# Reading the interface of a minibinder for an XRE family regulator

The starting design is an 89-residue minibinder that lays its strands and adjoining loops against an XRE family transcriptional regulator from Bacillota. The target sequence may represent just one domain of that protein.

Target: MKKREWLYEKRIERNLTQEDVAIQSNIKRPYYSQIELGIRRPSVKVAKQIAGVIGFDWKLFFETGCSDLEQDINVL

Starting design: HSESETLLEVLRVARRLLPEVRRRARRMKARAPEGADDAQVTVRFALRGFRARIVMDIDENFVVVIRHRGRVISIPSEEALEALIRALQ

Predicted structure:
Amino acid sequence: MKKREWLYEKRIERNLTQEDVAIQSNIKRPYYSQIELGIRRPSVKVAKQIAGVIGFDWKLFFETGCSDLEQDINVL
Amino acid sequence: HSESETLLEVLRVARRLLPEVRRRARRMKARAPEGADDAQVTVRFALRGFRARIVMDIDENFVVVIRHRGRVISIPSEEALEALIRALQ
Repeated sequence: MKKREWLYEKRIERNLTQEDVAIQSNIKRPYYSQIELGIRRPSVKVAKQIAGVIGFDWKLFFETGCSDLEQDINVL
Repeated sequence: HSESETLLEVLRVARRLLPEVRRRARRMKARAPEGADDAQVTVRFALRGFRARIVMDIDENFVVVIRHRGRVISIPSEEALEALIRALQ
């Protein structure tokens, strides 16, 4: 698992604790902590909420990291 | 096939897949307990070196992410998807 260092840095730049972000995003602090540590991927809704609180483009959650190793069922 | 022609094909495939992705998201919502904060559907496909995924949560918020040769674009809505298709036609 790869820590989201960019997310940590953006949060620190705004002088917010993990609890501050979690409360303002309407999520539990352990969930936010796991997102920042790279253990969990946020849903699109949660990504938008966190990005709105900290002040960055939510699409960054989906543009960083490797997505090619994720498995899904696709029929085309 | 030029890269712009392939990108257009990828976008059209993504548009065609949206109804199925929505059906899966709705089924997941109907079956999921209320505690599944990170529940979402991801559908992937590839075409001539382009890799694409559609990520949709159970409230049907979605993004289409397309990667090619280290470049990435993210399309945050159906309106944006349609606009890009029109621009490339």

On one side, binder D37 and D38 rest on target Y31, while binder Q40 and D57 hydrogen-bond to the target backbone between P42 and K45. On the other, the binder's third and fourth strands meet the helical target residues W58, K59, F62 and E63.

Each effect comes from comparing predicted interfaces, so structures and outcomes alike are computed rather than measured. Every step makes one edit to the incumbent, the best binder design so far, and is judged against it.

## 1. F62P

What happens when F62P puts a proline in the third strand?

The calculation strongly disfavors it. Binder F62 only grazes target V44 and W58, yet the proline variant cannot be placed reliably on the target. Proline lacks a backbone NH and restricts the chain's shape, so it probably distorts the strand.

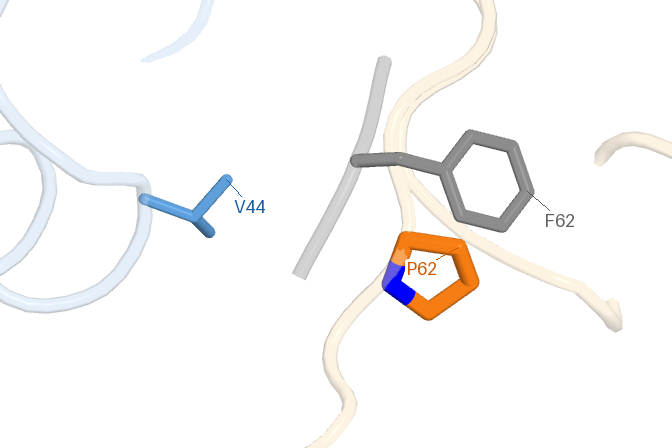
F62P beside target V44, with the old side chain gray, the new one orange and the target blue, as in all the close-ups. These views use one predicted model apiece and draw its polar contacts as dashes; the text goes by what most predictions agree on, which may be fewer bonds.

## 2. F45V

How does F45V, a smaller hydrophobic residue in the first strand, compare?

It comes out about level, and the incumbent stays. Binder F45 rests against target L76, whereas valine finds no lasting partner. Binder R44 also loses its close approach to the similarly charged target R41, so reduced repulsion may offset the lost packing.

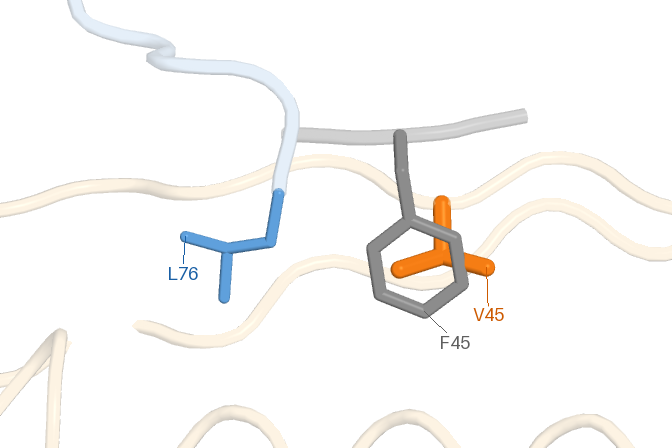
F45V with target L76.

## 3. S74Q

What follows when S74Q lengthens a polar side chain in the fourth strand?

This edit is strongly disfavored. Binder S74 fits against target K59 and E63 and hydrogen-bonds to E63; with glutamine, no dependable arrangement of the complex emerges. Glutamine can also form hydrogen bonds, so its extra length is the likelier problem.

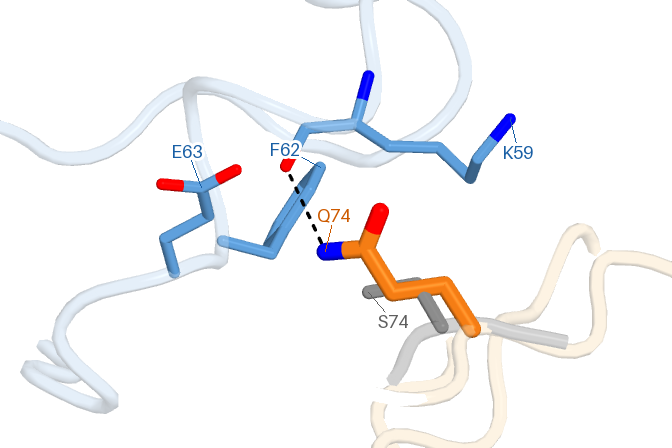
S74Q with target K59, F62 and E63.

## 4. D57Y

How does the second strand take an aromatic ring through D57Y?

The calculation comes down heavily against it. Binder D57 hydrogen-bonds to the backbone of target K45, and the tyrosine variant's placement is uncertain. A short carboxylate suits a backbone NH, and a bulky ring probably cannot reproduce that close approach.

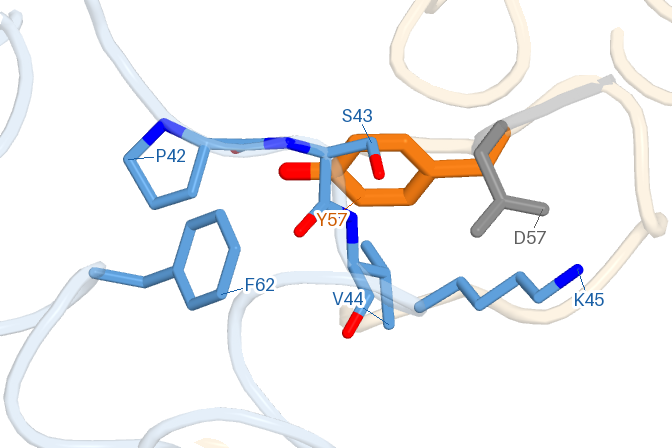
D57Y laid onto the earlier design's pose, with target P42, S43, V44, K45 and F62.

## 5. Q40R

What does Q40R do by adding positive charge to the first strand?

It is disfavored, so glutamine stays. Binder Q40 hydrogen-bonds to the backbone of target P42 and V44 and lies against S43. Arginine instead leans on target R41 and bonds to its backbone, bringing two positive charges together. That exchange plausibly costs more than is gained by new packing between binder T42 and target E70.

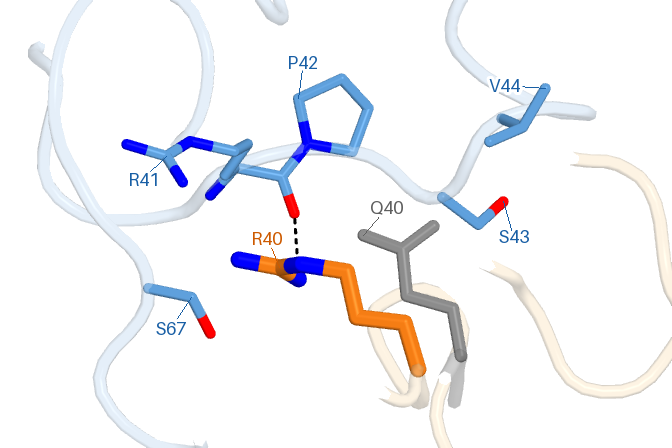
Q40R with target R41, P42, S43 and V44.

## 6. R44G

What comes of removing a first-strand side chain with R44G?

The calculation is largely indifferent, and arginine is retained. Binder R44 forms a salt bridge with target D72, bonds to the backbone of S67 and E70, and touches E70, but it also sits near the positive target R41. Glycine merely brushes target I73. The lost attractions and the lost repulsion may roughly cancel.

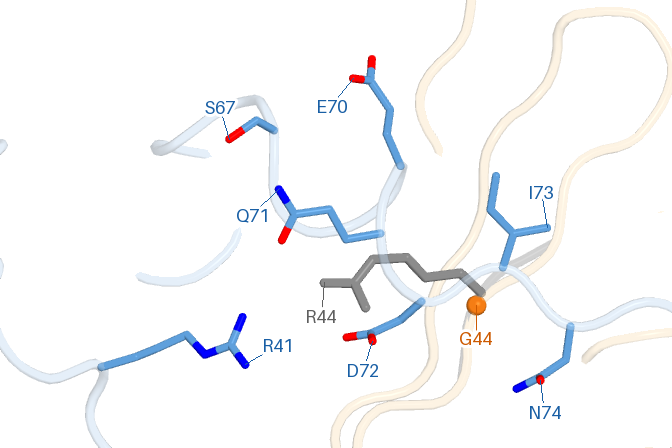
R44G with target R41, S67, E70, D72 and I73.

## 7. S74Y

How does S74Y fare with a ring in the fourth strand?

Tyrosine is strongly disfavored. Serine's packing and hydrogen bond at target E63 give way to a complex that cannot be modelled with confidence. Glutamine and tyrosine differ chemically but both exceed serine in size, suggesting that room here is limited.

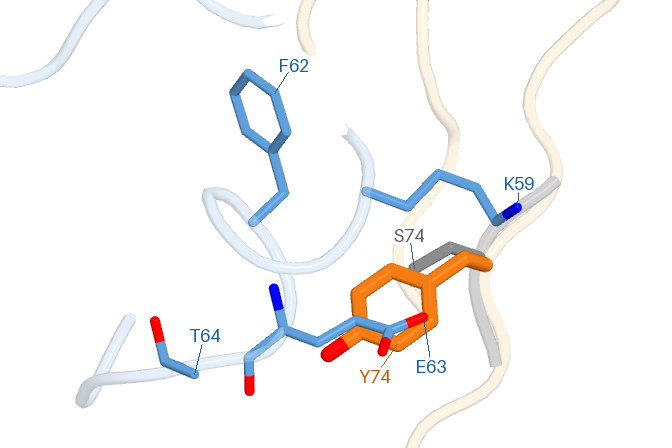
S74Y laid onto the earlier design's pose, with target K59, F62, E63 and T64.

## 8. R53E

What is the effect of R53E, a charge reversal in the second strand?

The calculation favors it, and R53E joins the incumbent. Arginine's hydrogen bond to the backbone of target F62 is replaced by a salt bridge to target R41 and packing against L69. Binder R44 also stops resting on target E70. The likely benefit is that target R41 now has an oppositely charged partner.

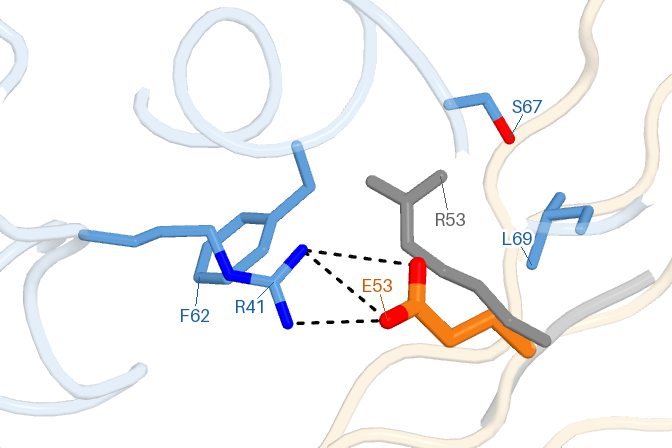
R53E with target R41, F62, S67 and L69.

## 9. V63I

Does the extra carbon of V63I matter in the third strand?

The edit is favored and is carried forward with R53E. Binder V63 lies against target W58 and F62, and isoleucine keeps both while reaching K59. It preserves the branched shape that suits a strand and probably fills this largely nonpolar patch more fully.

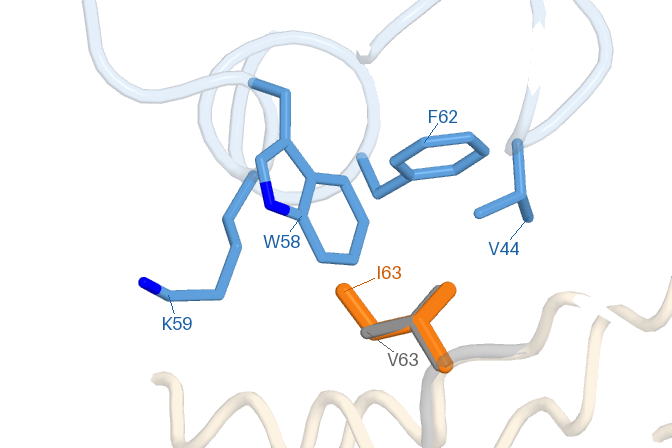
V63I with target V44, W58, K59 and F62.

## 10. D37Y

Where does D37Y, an aromatic edit in a loop, leave the design?

It stands about where it was, so aspartate remains. Both residues touch target Y31 and use their own backbone to hydrogen-bond to target S43. Tyrosine adds packing with target I27 and V46 and a bond to the backbone of K28. Elsewhere, binder R51 pairs with target E70, and binder V55 meets target V44. These added contacts do not explain the level result.

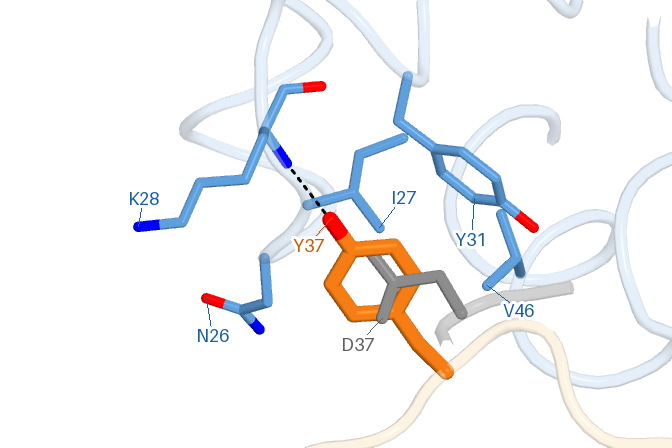
D37Y with target I27, K28, Y31 and V46.

## 11. F62M

What happens when F62M trades a third-strand ring for a flexible chain?

Methionine is favored by the calculation and enters the incumbent alongside R53E and V63I. Like phenylalanine, it only skims target V44 and W58, so the contacts offer no explanation. Its flexibility may help the strand settle.

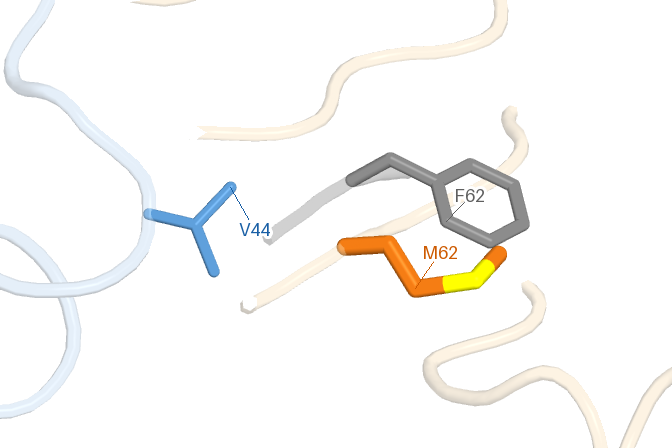
F62M with target V44.

## 12. D37Y

How does D37Y fare now that the incumbent carries F62M?

Again the calculation has no clear preference, and the edit is left out. This time the loop position loses its contacts with target Y31 and S43, and tyrosine only brushes target N74 and L76. Such different placements with similar outcomes caution against trusting either in detail.

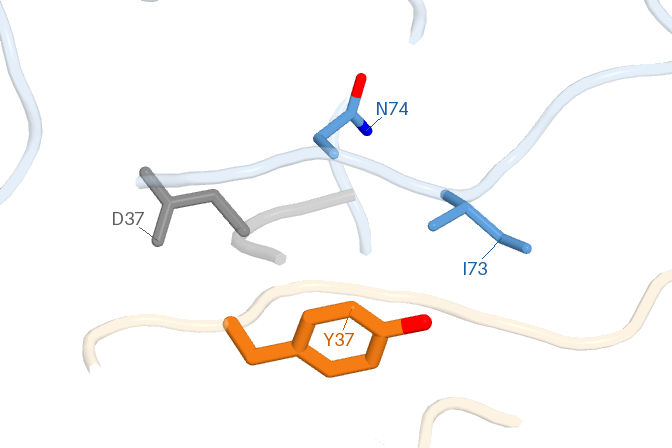
D37Y with target I73 and N74, the old binder laid onto the new pose.

## 13. F45L

What does F45L change in the first strand?

The result is essentially a tie, and phenylalanine stays. In this incumbent, binder F45 has no persistent contact with the target, and leucine makes none either. Together with F45V, this suggests that the ring contributes little to the interface.

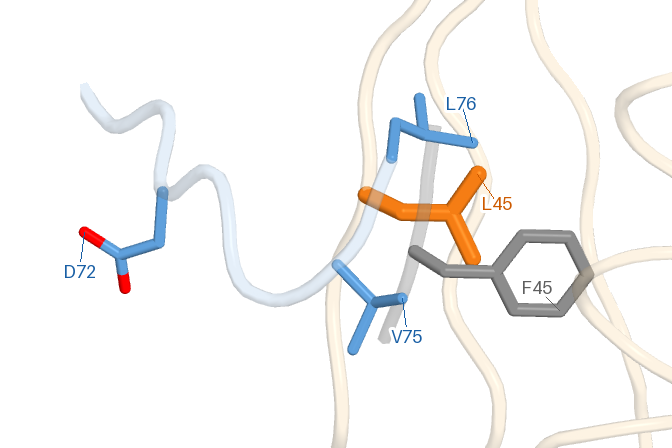
F45L with target D72, V75 and L76.

## 14. R51D

How does the charge reversal R51D play out in the second strand?

It is neither favored nor disfavored, leaving the incumbent unchanged. Neither arginine nor aspartate holds a lasting target contact here. The contrast with R53E suggests that a new charge helps when it has a specific partner within reach.

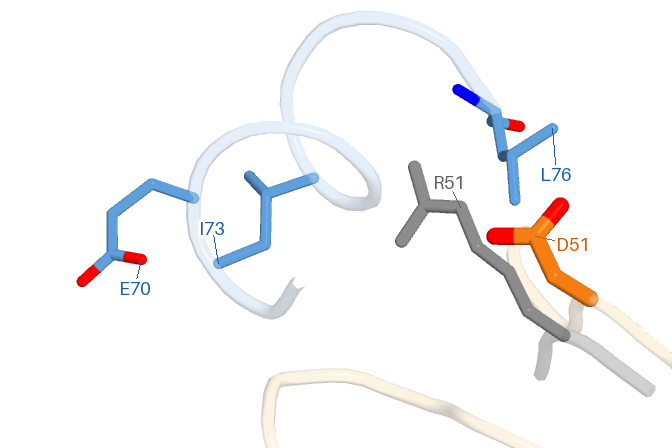
R51D with target E70, I73 and L76.

## 15. V55M

What results from V55M, a longer nonpolar residue in the second strand?

The calculation rates the two about equally, so valine is kept. Binder V55 sits against target V44, while methionine meets target F62 instead. One hydrophobic contact appears to substitute for the other.

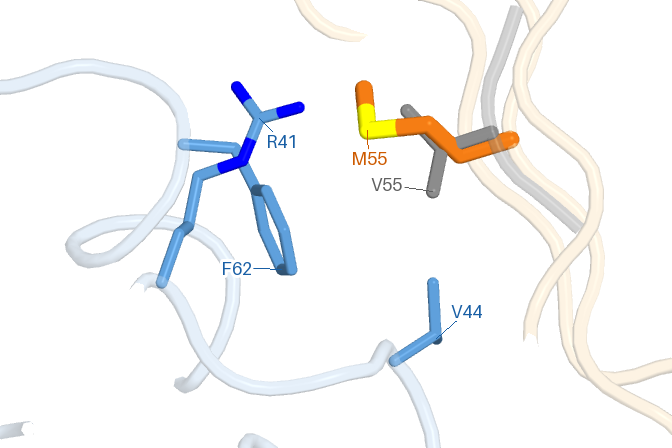
V55M with target R41, V44 and F62.

## 16. M62Y

What if M62Y returns a ring to the third strand?

Tyrosine is disfavored, and methionine remains. Both make only glancing contact with target V44 and W58, which leaves the difference unexplained. Across proline, phenylalanine, tyrosine and methionine, this position seems to prefer a flexible side chain on an ordinary backbone.

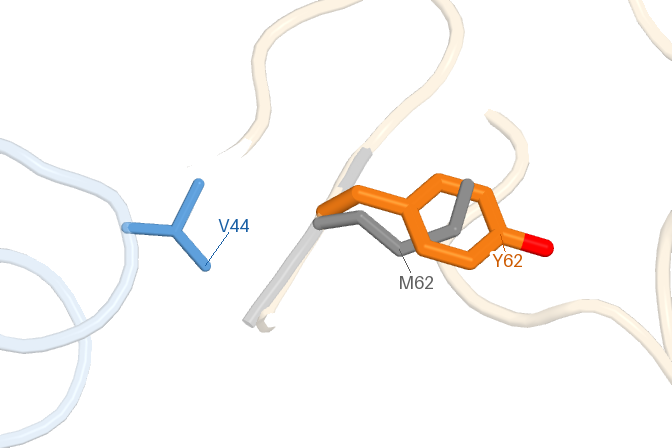
M62Y with target V44.

## 17. V72K

How does V72K, a positive charge in the fourth strand, compare?

The calculation disfavors it, so valine stays. Both side chains lie against target E63, but lysine forms no salt bridge with it. The edit may give up valine's compact, strand-friendly shape without earning a charge pair in return.

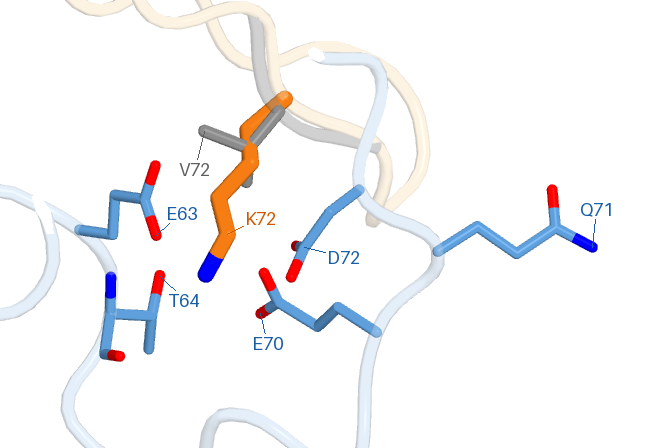
V72K with target E63, T64, E70, Q71 and D72, the old binder laid onto the new pose.

## The resulting design

The overall best design carries R53E, F62M and V63I. The calculation strongly favors it over the start and predicts its interface with confidence.

Final design: HSESETLLEVLRVARRLLPEVRRRARRMKARAPEGADDAQVTVRFALRGFRAEIVMDIDENMIVVIRHRGRVISIPSEEALEALIRALQ

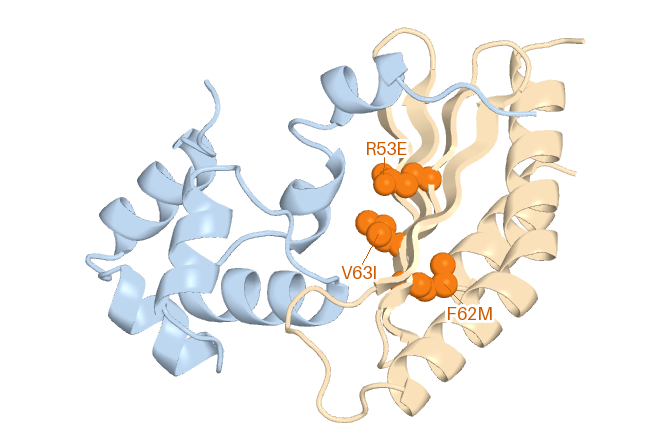
The whole final complex, with the target pale blue, the binder pale orange and the side chains that differ from the start as orange spheres.

## What this target wants from a binder

The predictions favor polar groups with well-placed partners: an acidic residue at binder position 53 to pair with target R41, and binder Q40 and D57 to bond with the target backbone from P42 to K45. Binder D38 and D59 add modelled salt bridges to target R40 and K45, respectively, though no edit tests them.

Against the target's W58 to E63 stretch, the predictions favor isoleucine at binder position 63, a small hydrogen-bonding serine at 74 and compact valine at 72. Methionine is preferred at binder position 62 despite its slight contact. Binder positions 37, 44, 45, 51 and 55 tolerate the edits tried without a clear gain.

For predicted binding, the changes most worth avoiding are proline at binder position 62, larger residues at 74 and tyrosine at 57. Arginine at 40, lysine at 72 and tyrosine at 62 are also disfavored.